Client: What surface does this antibody Fv cover on its target, a NirD/YgiW/YdeI family stress tolerance protein from Campylobacter concisus?

Target: MSVKEALKLNDDAKVMLEGKIKSHIKSDKYEFVDKNGDVIVVEIDNNKWGNVTANEDTLLRIRGEVDKELTKTKIDVDNIEVVK

Starting binder: VH: QVQLPESGPRLVKPSETLSLTCSVSGESITNSYGYLTWIRQHPGKGLEWIGNILYFGSADYSPSLKTRLTISIDTSKNQFYLRLNSATAADTAVYYCARNTYTFLPGLPRFVGLHVWGQGTTVTVSS VL: DIVMTQSPLSLPVTPGEPASISCRSSQSLLDSSGDTDLDWYLQKPGQSPQLLIYLTSIRLSGVPDRFSGSGSGTYFTLKISRVEAEDVGVYYCMQDYDDSDTFGQGTKVEIK

Folding the sequences together gives this model.
């Protein structure tokens, strides 16, 4: 699904997104950009990376849950893999 | 050269809304990486972080202010805004907007400290 | 909330002598990426704050090398190896660890 679609979902909704990491915000938080150019914050704990390493060109598939707060929506990432 | 002038009414009556604008010049807020941040400083006191916003609308607020606080952004005007409802004399302060810098390690930009600051604008809340 | 406590709050100095300011956080600032999220700012009289040090020890480009930062976990130090007259002002630490940031109370450095 797209970032725009994920932003409309309720808290705890399960999602799968494809896109690239644009930047490292702080700690385990990153800017994730889909093919449409839409952006969402993703939270990826170090143990969720597994063997994946990424730069700004790496196409990733992430699976997780929407974490919706009054001022922000992010994805709590459970699984991450490189898309060829 | 990036500049961040703050603007808005300098006198606000108690119970009314304190509203400020930060105008970003010298770069587009969508072309840079980082937070756009509001900070204030009460007379004779230290710095207090108010909150920040990313250009795509994701915001974080100080817990002590969050029930009265809205930070918003208009990327087409290259501006972001502070709105603090139900103002009291305790909101009298110099208000700054600021922007982080970033590093490129390892291979991704990482947001780091607040490098660019506005000159500050004094807001007085008084009847 | 992470509470940041600075010491001393007032620091009279003699030019040419070293100075040291400490900052203690109520919890560890070591993030999951291995960085320690502590910044140092200087506010000179009548000016906006300016960034000196980020991620505990990294000097911003253009900041003189007489400034150095160090620390780990919950305890951090800013050192000025040889104080100059232009170094007067109020120094703040700031944690950038969680979603809401906090400043220390400030340390006023002035010539005695």
């Amino acid at each position: 699904m797209s970032v725009k679609e994920a932003l409309k979902l309720n808290d705890d909704a399960k999602v799968m997104l494809e896109g690239k990491i644009k930047s490292h915000i702080k700690s385990d938080k990153y800017e994730f950009v889909d093919k449409n150019g839409d952006v969402i914050v993703v939270e990826i704990d170090n143990n969720k990376w597994g063997n994946v390493t990424a730069n700004e060109d790496t196409l990733l598939r992430i699976r997780g849950e929407v974490d919706k707060e009054l001022t922000k929506t992010k994805i709590d990432v459970d699984n991450i893999e490189v898309v060829k | 050269q990036v500049q961040l002038p703050e603007s808005g009414p300098r006198l606000v009556k108690p119970s009314e809304t304190l509203s400020l604008t930060c105008s970003v010049s010298g770069e587009s807020i969508t072309n840079s990486y980082g937070y756009l941040t509001w900070i204030r400083q009460h007379p004779g006191k230290g710095l207090e972080w108010i909150g920040n916003i990313l250009y795509f609308g994701s915001a974080d607020y100080s817990p002590s202010l969050k029930t009265r606080l809205t930070i918003s952004i208009d990327t087409s005007k290259n501006q972001f805004y502070l709105r603090l409802n139900s103002a009291t004399a305790a909101d009298t302060a110099v208000y700054y907007c600021a922007r982080n810098t970033y590093t490129f390690l390892p291979g991704l930009p990482r947001f780091v400290g607040l490098h660019v600051w506005g000159q500050g604008t004094t807001v007085t809340v008084s009847s | 909330d992470i509470v940041m406590t600075q010491s001393p709050l007032s620091l009279p100095v003699t030019p040419g002598e070293p100075a040291s300011i400490s900052c203690r956080s109520s919890q560890s600032l070591l993030d999951s990426s291995g960085d320690t999220d502590l910044d140092w700012y200087l506010q000179k009289p009548g000016q906006s704050p300016q960034l000196l040090i980020y991620l505990t020890s990294i000097r911003l480009s253009g900041v003189p090398d007489r400034f150095s930062g160090s620390g780990s976990g919950t305890y951090f130090t800013l050192k000025i190896s040889r104080v100059e007259a232009e170094d007067v002002g109020v120094y703040y630490c700031m944690q950038d660890y969680d979603d809401s940031d906090t400043f220390g109370q400030g340390t006023k450095v002035e010539i005695k």

Consultant: Mainly a lysine-rich patch of strands and loops. The structures are modeled, so every effect on binding is a prediction rather than a measurement. Numbering runs sequentially along each chain; H: and L: mark the binder's heavy and light chains, and target residues have no prefix. Each variant is compared with the parent, the best design so far.

Client: L:Leu60, in CDR-L2, has no stable contact with the target. Could L:L60F weaken the interaction?

Consultant: Yes, it likely weakens it greatly. No reliable binding pose emerges, which the contacts don't explain.

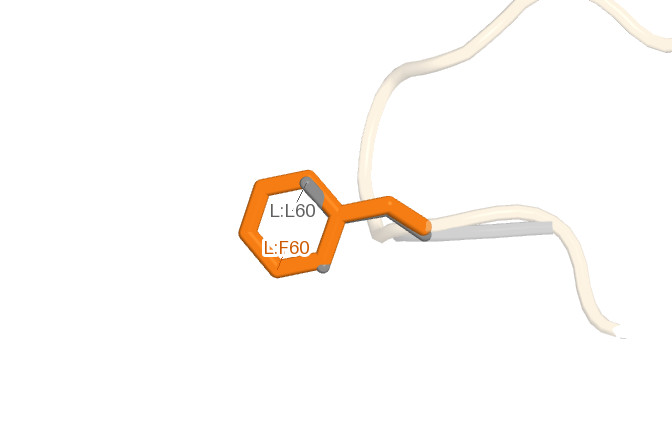
L:L60F overlaid on the parent's pose, with the old side chain gray and the new one orange; target residues, otherwise blue, are too distant to appear. These views use one predicted model apiece and draw its polar contacts as dashes; the text goes by what most predictions agree on, which may be fewer bonds.

Client: H:Ser58, in CDR-H2, grazes Val41, Thr71 and Lys72. Can H:S58R be regarded as beneficial?

Consultant: No, it is predicted to be highly detrimental, leaving the pose uncertain. A long, positive side chain may be crowded here and repelled by Lys72.

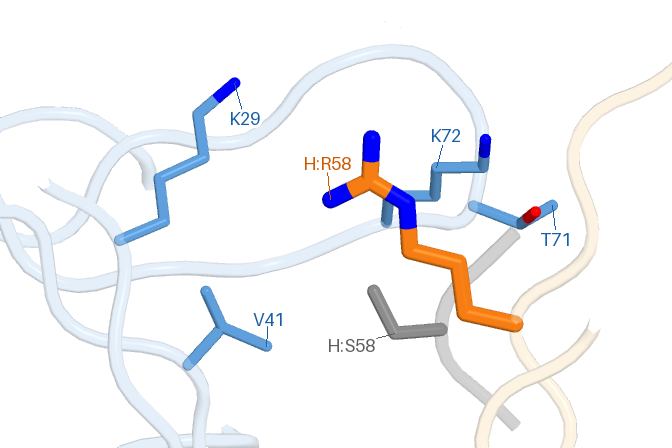
H:S58R with Lys29, Val41, Thr71 and Lys72.

Client: L:Asp31, in CDR-L1, rests against Ser27. Which direction does affinity move with L:D31L?

Consultant: Predicted affinity stays about level, so the parent remains. Leucine also rests against Ser27, suggesting that this contact needs no charge.

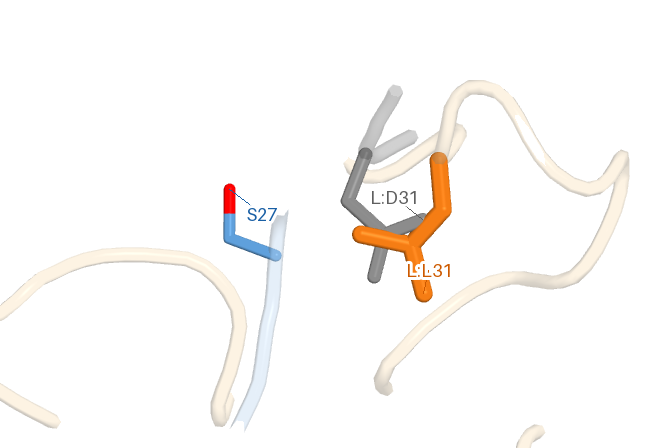
L:D31L with Ser27.

Client: H:Tyr55, in CDR-H2, hydrogen-bonds to Lys22. Could H:Y55D weaken the interaction?

Consultant: Yes, it likely weakens it severely, with no dependable pose. Aspartate can pair with lysine, but here it may fall short while bringing negative charge near Glu31.

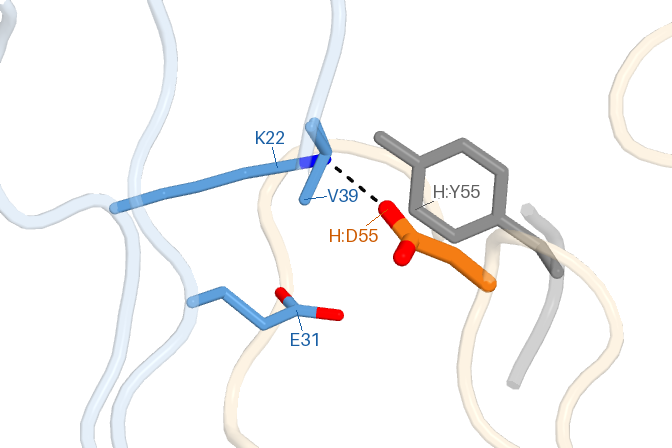
H:Y55D with Lys22, Glu31 and Val39.

Client: H:Phe56 lies against Glu31, Val39, Ile40 and Val41. Is H:F56V beneficial?

Consultant: No, it is predicted to be detrimental. Valine only brushes Val39; although hydrophobic, it seems too small to cover this largely nonpolar patch.

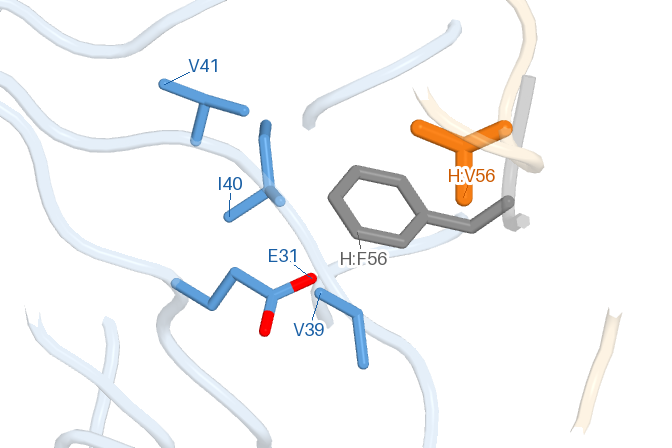
H:F56V with Glu31, Val39, Ile40 and Val41.

Client: Which way does affinity move if H:F56D replaces that same ring?

Consultant: Downward in the prediction, and the pose becomes uncertain. Like valine, aspartate lacks the ring's broad surface, and its charge probably suits neither the nonpolar patch nor Glu31.

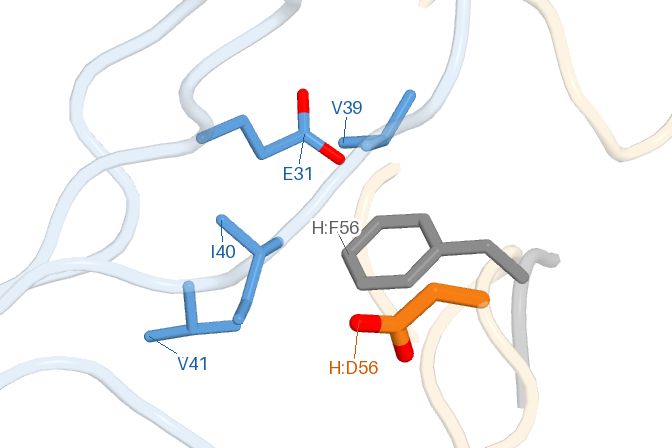
H:F56D overlaid on the parent's pose, with Glu31, Val39, Ile40 and Val41.

Client: L:Ser33, in CDR-L1, makes only glancing contact with His24, Ser27 and Asn46. Could L:S33K weaken the interaction?

Consultant: Unlikely; it should strengthen it greatly, and this variant becomes the parent. Lysine lies along His24 and Ser27, forms a salt bridge with Asp28, and hydrogen-bonds to Tyr30 and Asn46. Neighboring L:Ser32 also gains a hydrogen bond to Asp28. Lysine's length apparently delivers a positive charge to polar partners that serine could not engage.

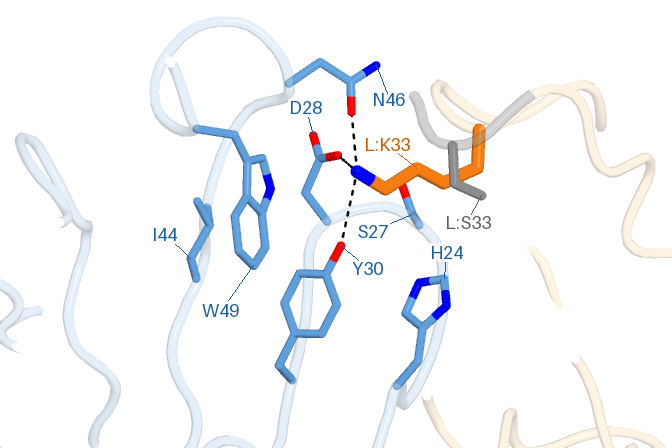
L:S33K with His24, Ser27, Asp28, Tyr30, Ile44, Asn46 and Trp49.

Client: H:Phe111, in CDR-H3, contacts Ser23, Ile25 and Glu31, and pairs backbone to backbone with His24. Can H:F111R be considered beneficial?

Consultant: No, it is expected to be highly detrimental. Arginine only skims His24 and Ile25, and the backbone bond disappears. H:Tyr55 gains a hydrogen bond to Glu31, but H:Ala59 loses its bonds to Thr71 and H:Phe56 leaves Ile40. The ring probably helps seat the whole heavy chain.

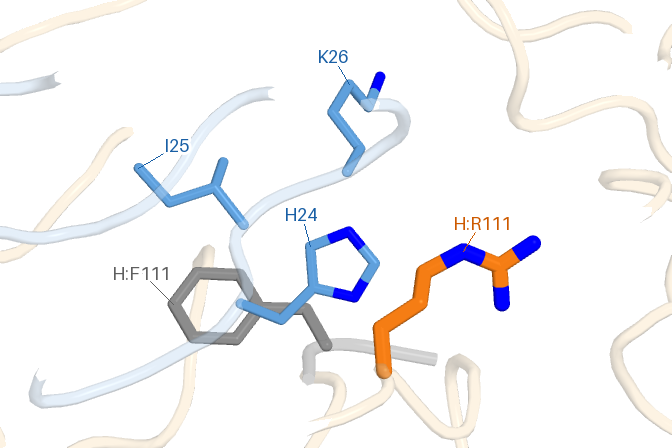
H:F111R with His24, Ile25 and Lys26, the parent overlaid on the new pose.

Client: L:Asp96, in CDR-L3, holds Lys26 through a salt bridge and a backbone hydrogen bond. Where does affinity go with L:D96G?

Consultant: Upward, by prediction, so the new parent carries both L:S33K and L:D96G. The backbone bond survives while the salt bridge goes. Perhaps the extra room or backbone freedom of glycine is worth more than that charge pair.

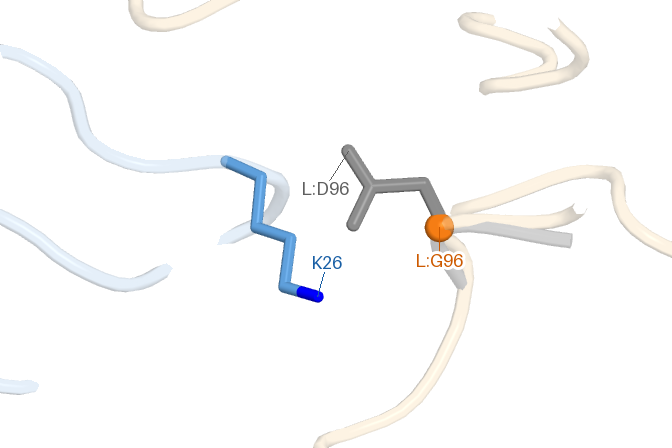
L:D96G with Lys26.

Client: L:Gly96 now has just that backbone bond to Lys26. Could L:G96S weaken the interaction?

Consultant: Yes, it likely weakens it sharply. The bond persists, but the surroundings shift: H:Arg110 leaves Lys26, H:Phe111 leaves Glu31 and L:Lys33 leaves Ser27, while other contacts form, including L:Lys33 with Trp49. Even a small side chain may strain this spot, a cost that aspartate perhaps partly repaid with its salt bridge.

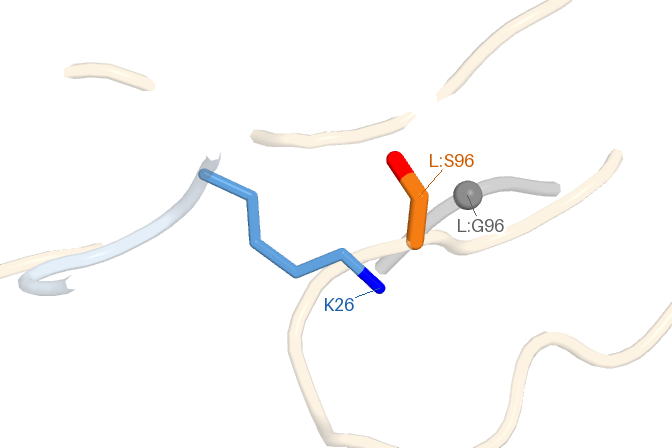
L:G96S with Lys26.

Client: H:Phe111 still touches Ser23, Ile25 and Glu31 and bonds to the His24 backbone. Is H:F111L beneficial?

Consultant: No, the models make it highly detrimental. Leucine keeps the backbone bond and Ile25 but loses Ser23 and Glu31, and contacts elsewhere rearrange. Together with arginine, this suggests that neither length nor hydrophobicity alone replaces the flat ring.

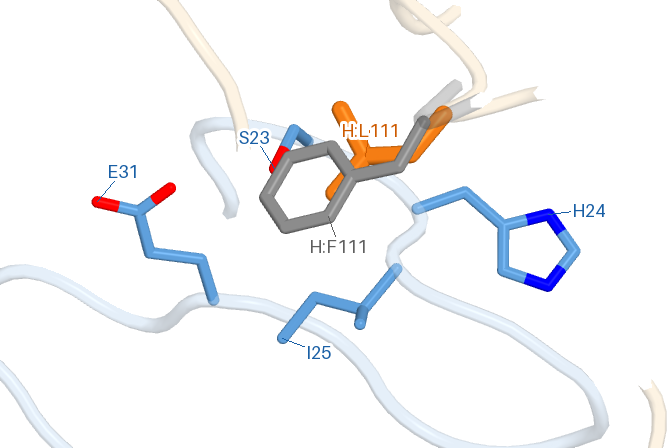
H:F111L with Ser23, His24, Ile25 and Glu31.

Client: L:Asp37, in CDR-L1, lightly touches Lys26. Which direction does affinity move with L:D37E?

Consultant: Steeply downward, according to the prediction. Glutamate gains a hydrogen bond to the Ser27 backbone, so the contacts don't account for the drop. The longer side chain may simply fit poorly.

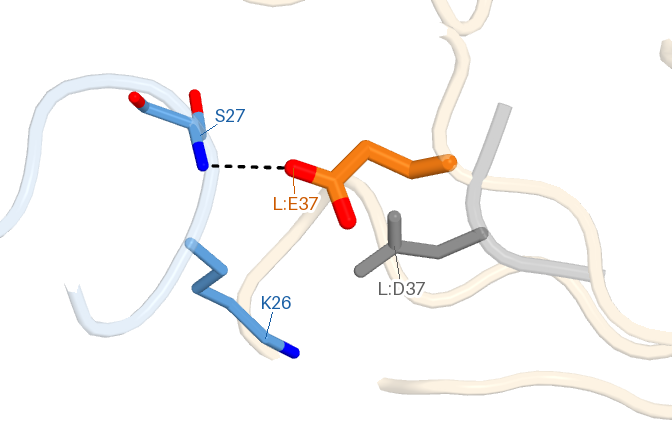
L:D37E with Lys26 and Ser27.

Client: H:Pro109, in CDR-H3, sits against Ser23 and shares a backbone hydrogen bond with His24. Could H:P109I weaken the interaction?

Consultant: Yes, it likely weakens it considerably. The His24 bond remains and H:Gly107 gains a backbone bond to Glu56, but both this position and H:Tyr33 lose Ser23, among other shifts. Proline's rigidity probably shapes the loop to fit the target strand.

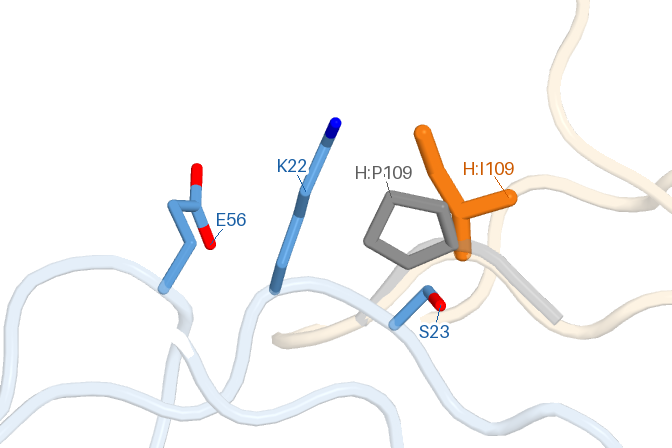
H:P109I with Lys22, Ser23 and Glu56.

Client: L:Ser32 hydrogen-bonds to Asp28 and makes a backbone hydrogen bond with Asn46. Can L:S32T be regarded as beneficial?

Consultant: No, it is predicted to be inconsequential, and the parent stays. Threonine retains the hydroxyl and both bonds, and its extra methyl seems to add little.

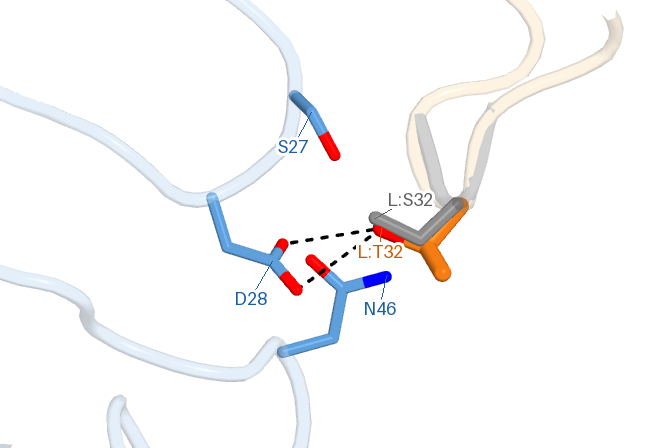
L:S32T with Ser27, Asp28 and Asn46.

Client: L:Asp99, in CDR-L3, forms salt bridges with Lys29 and Lys72. Which way does affinity move with L:D99L?

Consultant: Far downward in the models, which settle on no convincing pose. Leucine cannot pair with either lysine, so this negative charge probably serves as an anchor.

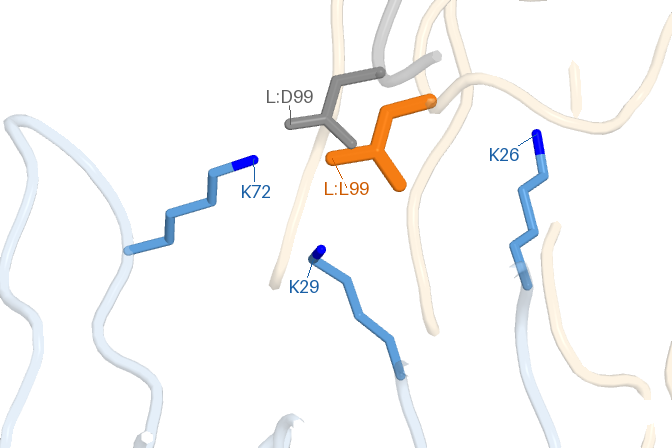
L:D99L with Lys26, Lys29 and Lys72.

Client: H:Tyr33, in CDR-H1, leans on Lys22 and Ser23. Could H:Y33L weaken the interaction?

Consultant: Yes, it likely weakens it. Leucine keeps no lasting contact with the target, presumably because it lacks tyrosine's reach.

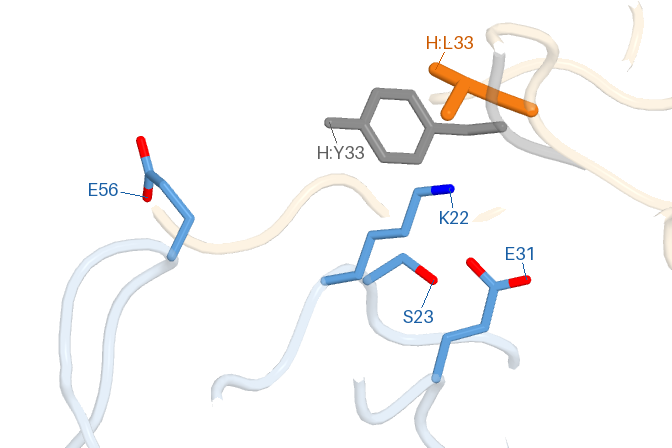
H:Y33L with Lys22, Ser23, Glu31 and Glu56.

Client: Which design comes out best overall?

Consultant: The one carrying L:S33K and L:D96G. It has a confidently modeled interface and is predicted to bind far better than the start.

Its sequence: VH: QVQLPESGPRLVKPSETLSLTCSVSGESITNSYGYLTWIRQHPGKGLEWIGNILYFGSADYSPSLKTRLTISIDTSKNQFYLRLNSATAADTAVYYCARNTYTFLPGLPRFVGLHVWGQGTTVTVSS VL: DIVMTQSPLSLPVTPGEPASISCRSSQSLLDSKGDTDLDWYLQKPGQSPQLLIYLTSIRLSGVPDRFSGSGSGTYFTLKISRVEAEDVGVYYCMQGYDDSDTFGQGTKVEIK

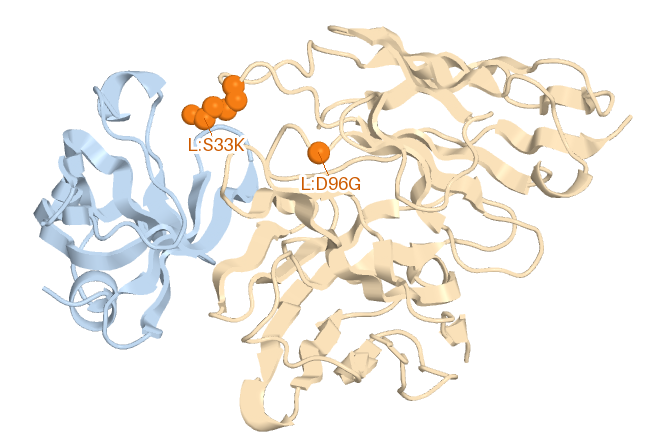
The final complex, with the target pale blue, the binder pale orange and the changed side chains as orange spheres.

Client: So what does this target want from a binder?

Consultant: The predictions favor aromatic side chains against its strands: H:Phe111 over Ser23, Ile25 and Glu31, H:Phe56 on Val39 through Val41, and H:Tyr33 and H:Tyr55 at Lys22. They also favor H:Pro109, which joins H:Phe111 in backbone bonds to His24. The light chain does best with well-placed charges, L:Lys33 reaching Asp28 and L:Asp99 bridging Lys29 and Lys72, plus L:Gly96 beside Lys26. Leucine is tolerated at L:31 and threonine at L:32.

The models argue against shrinking or charging the aromatic positions, removing the acid at L:99, giving L:96 a side chain, or enlarging H:Ser58, L:Asp37 or L:Leu60. An extra bond is no guarantee of better predicted binding; the side chain apparently has to fit as well.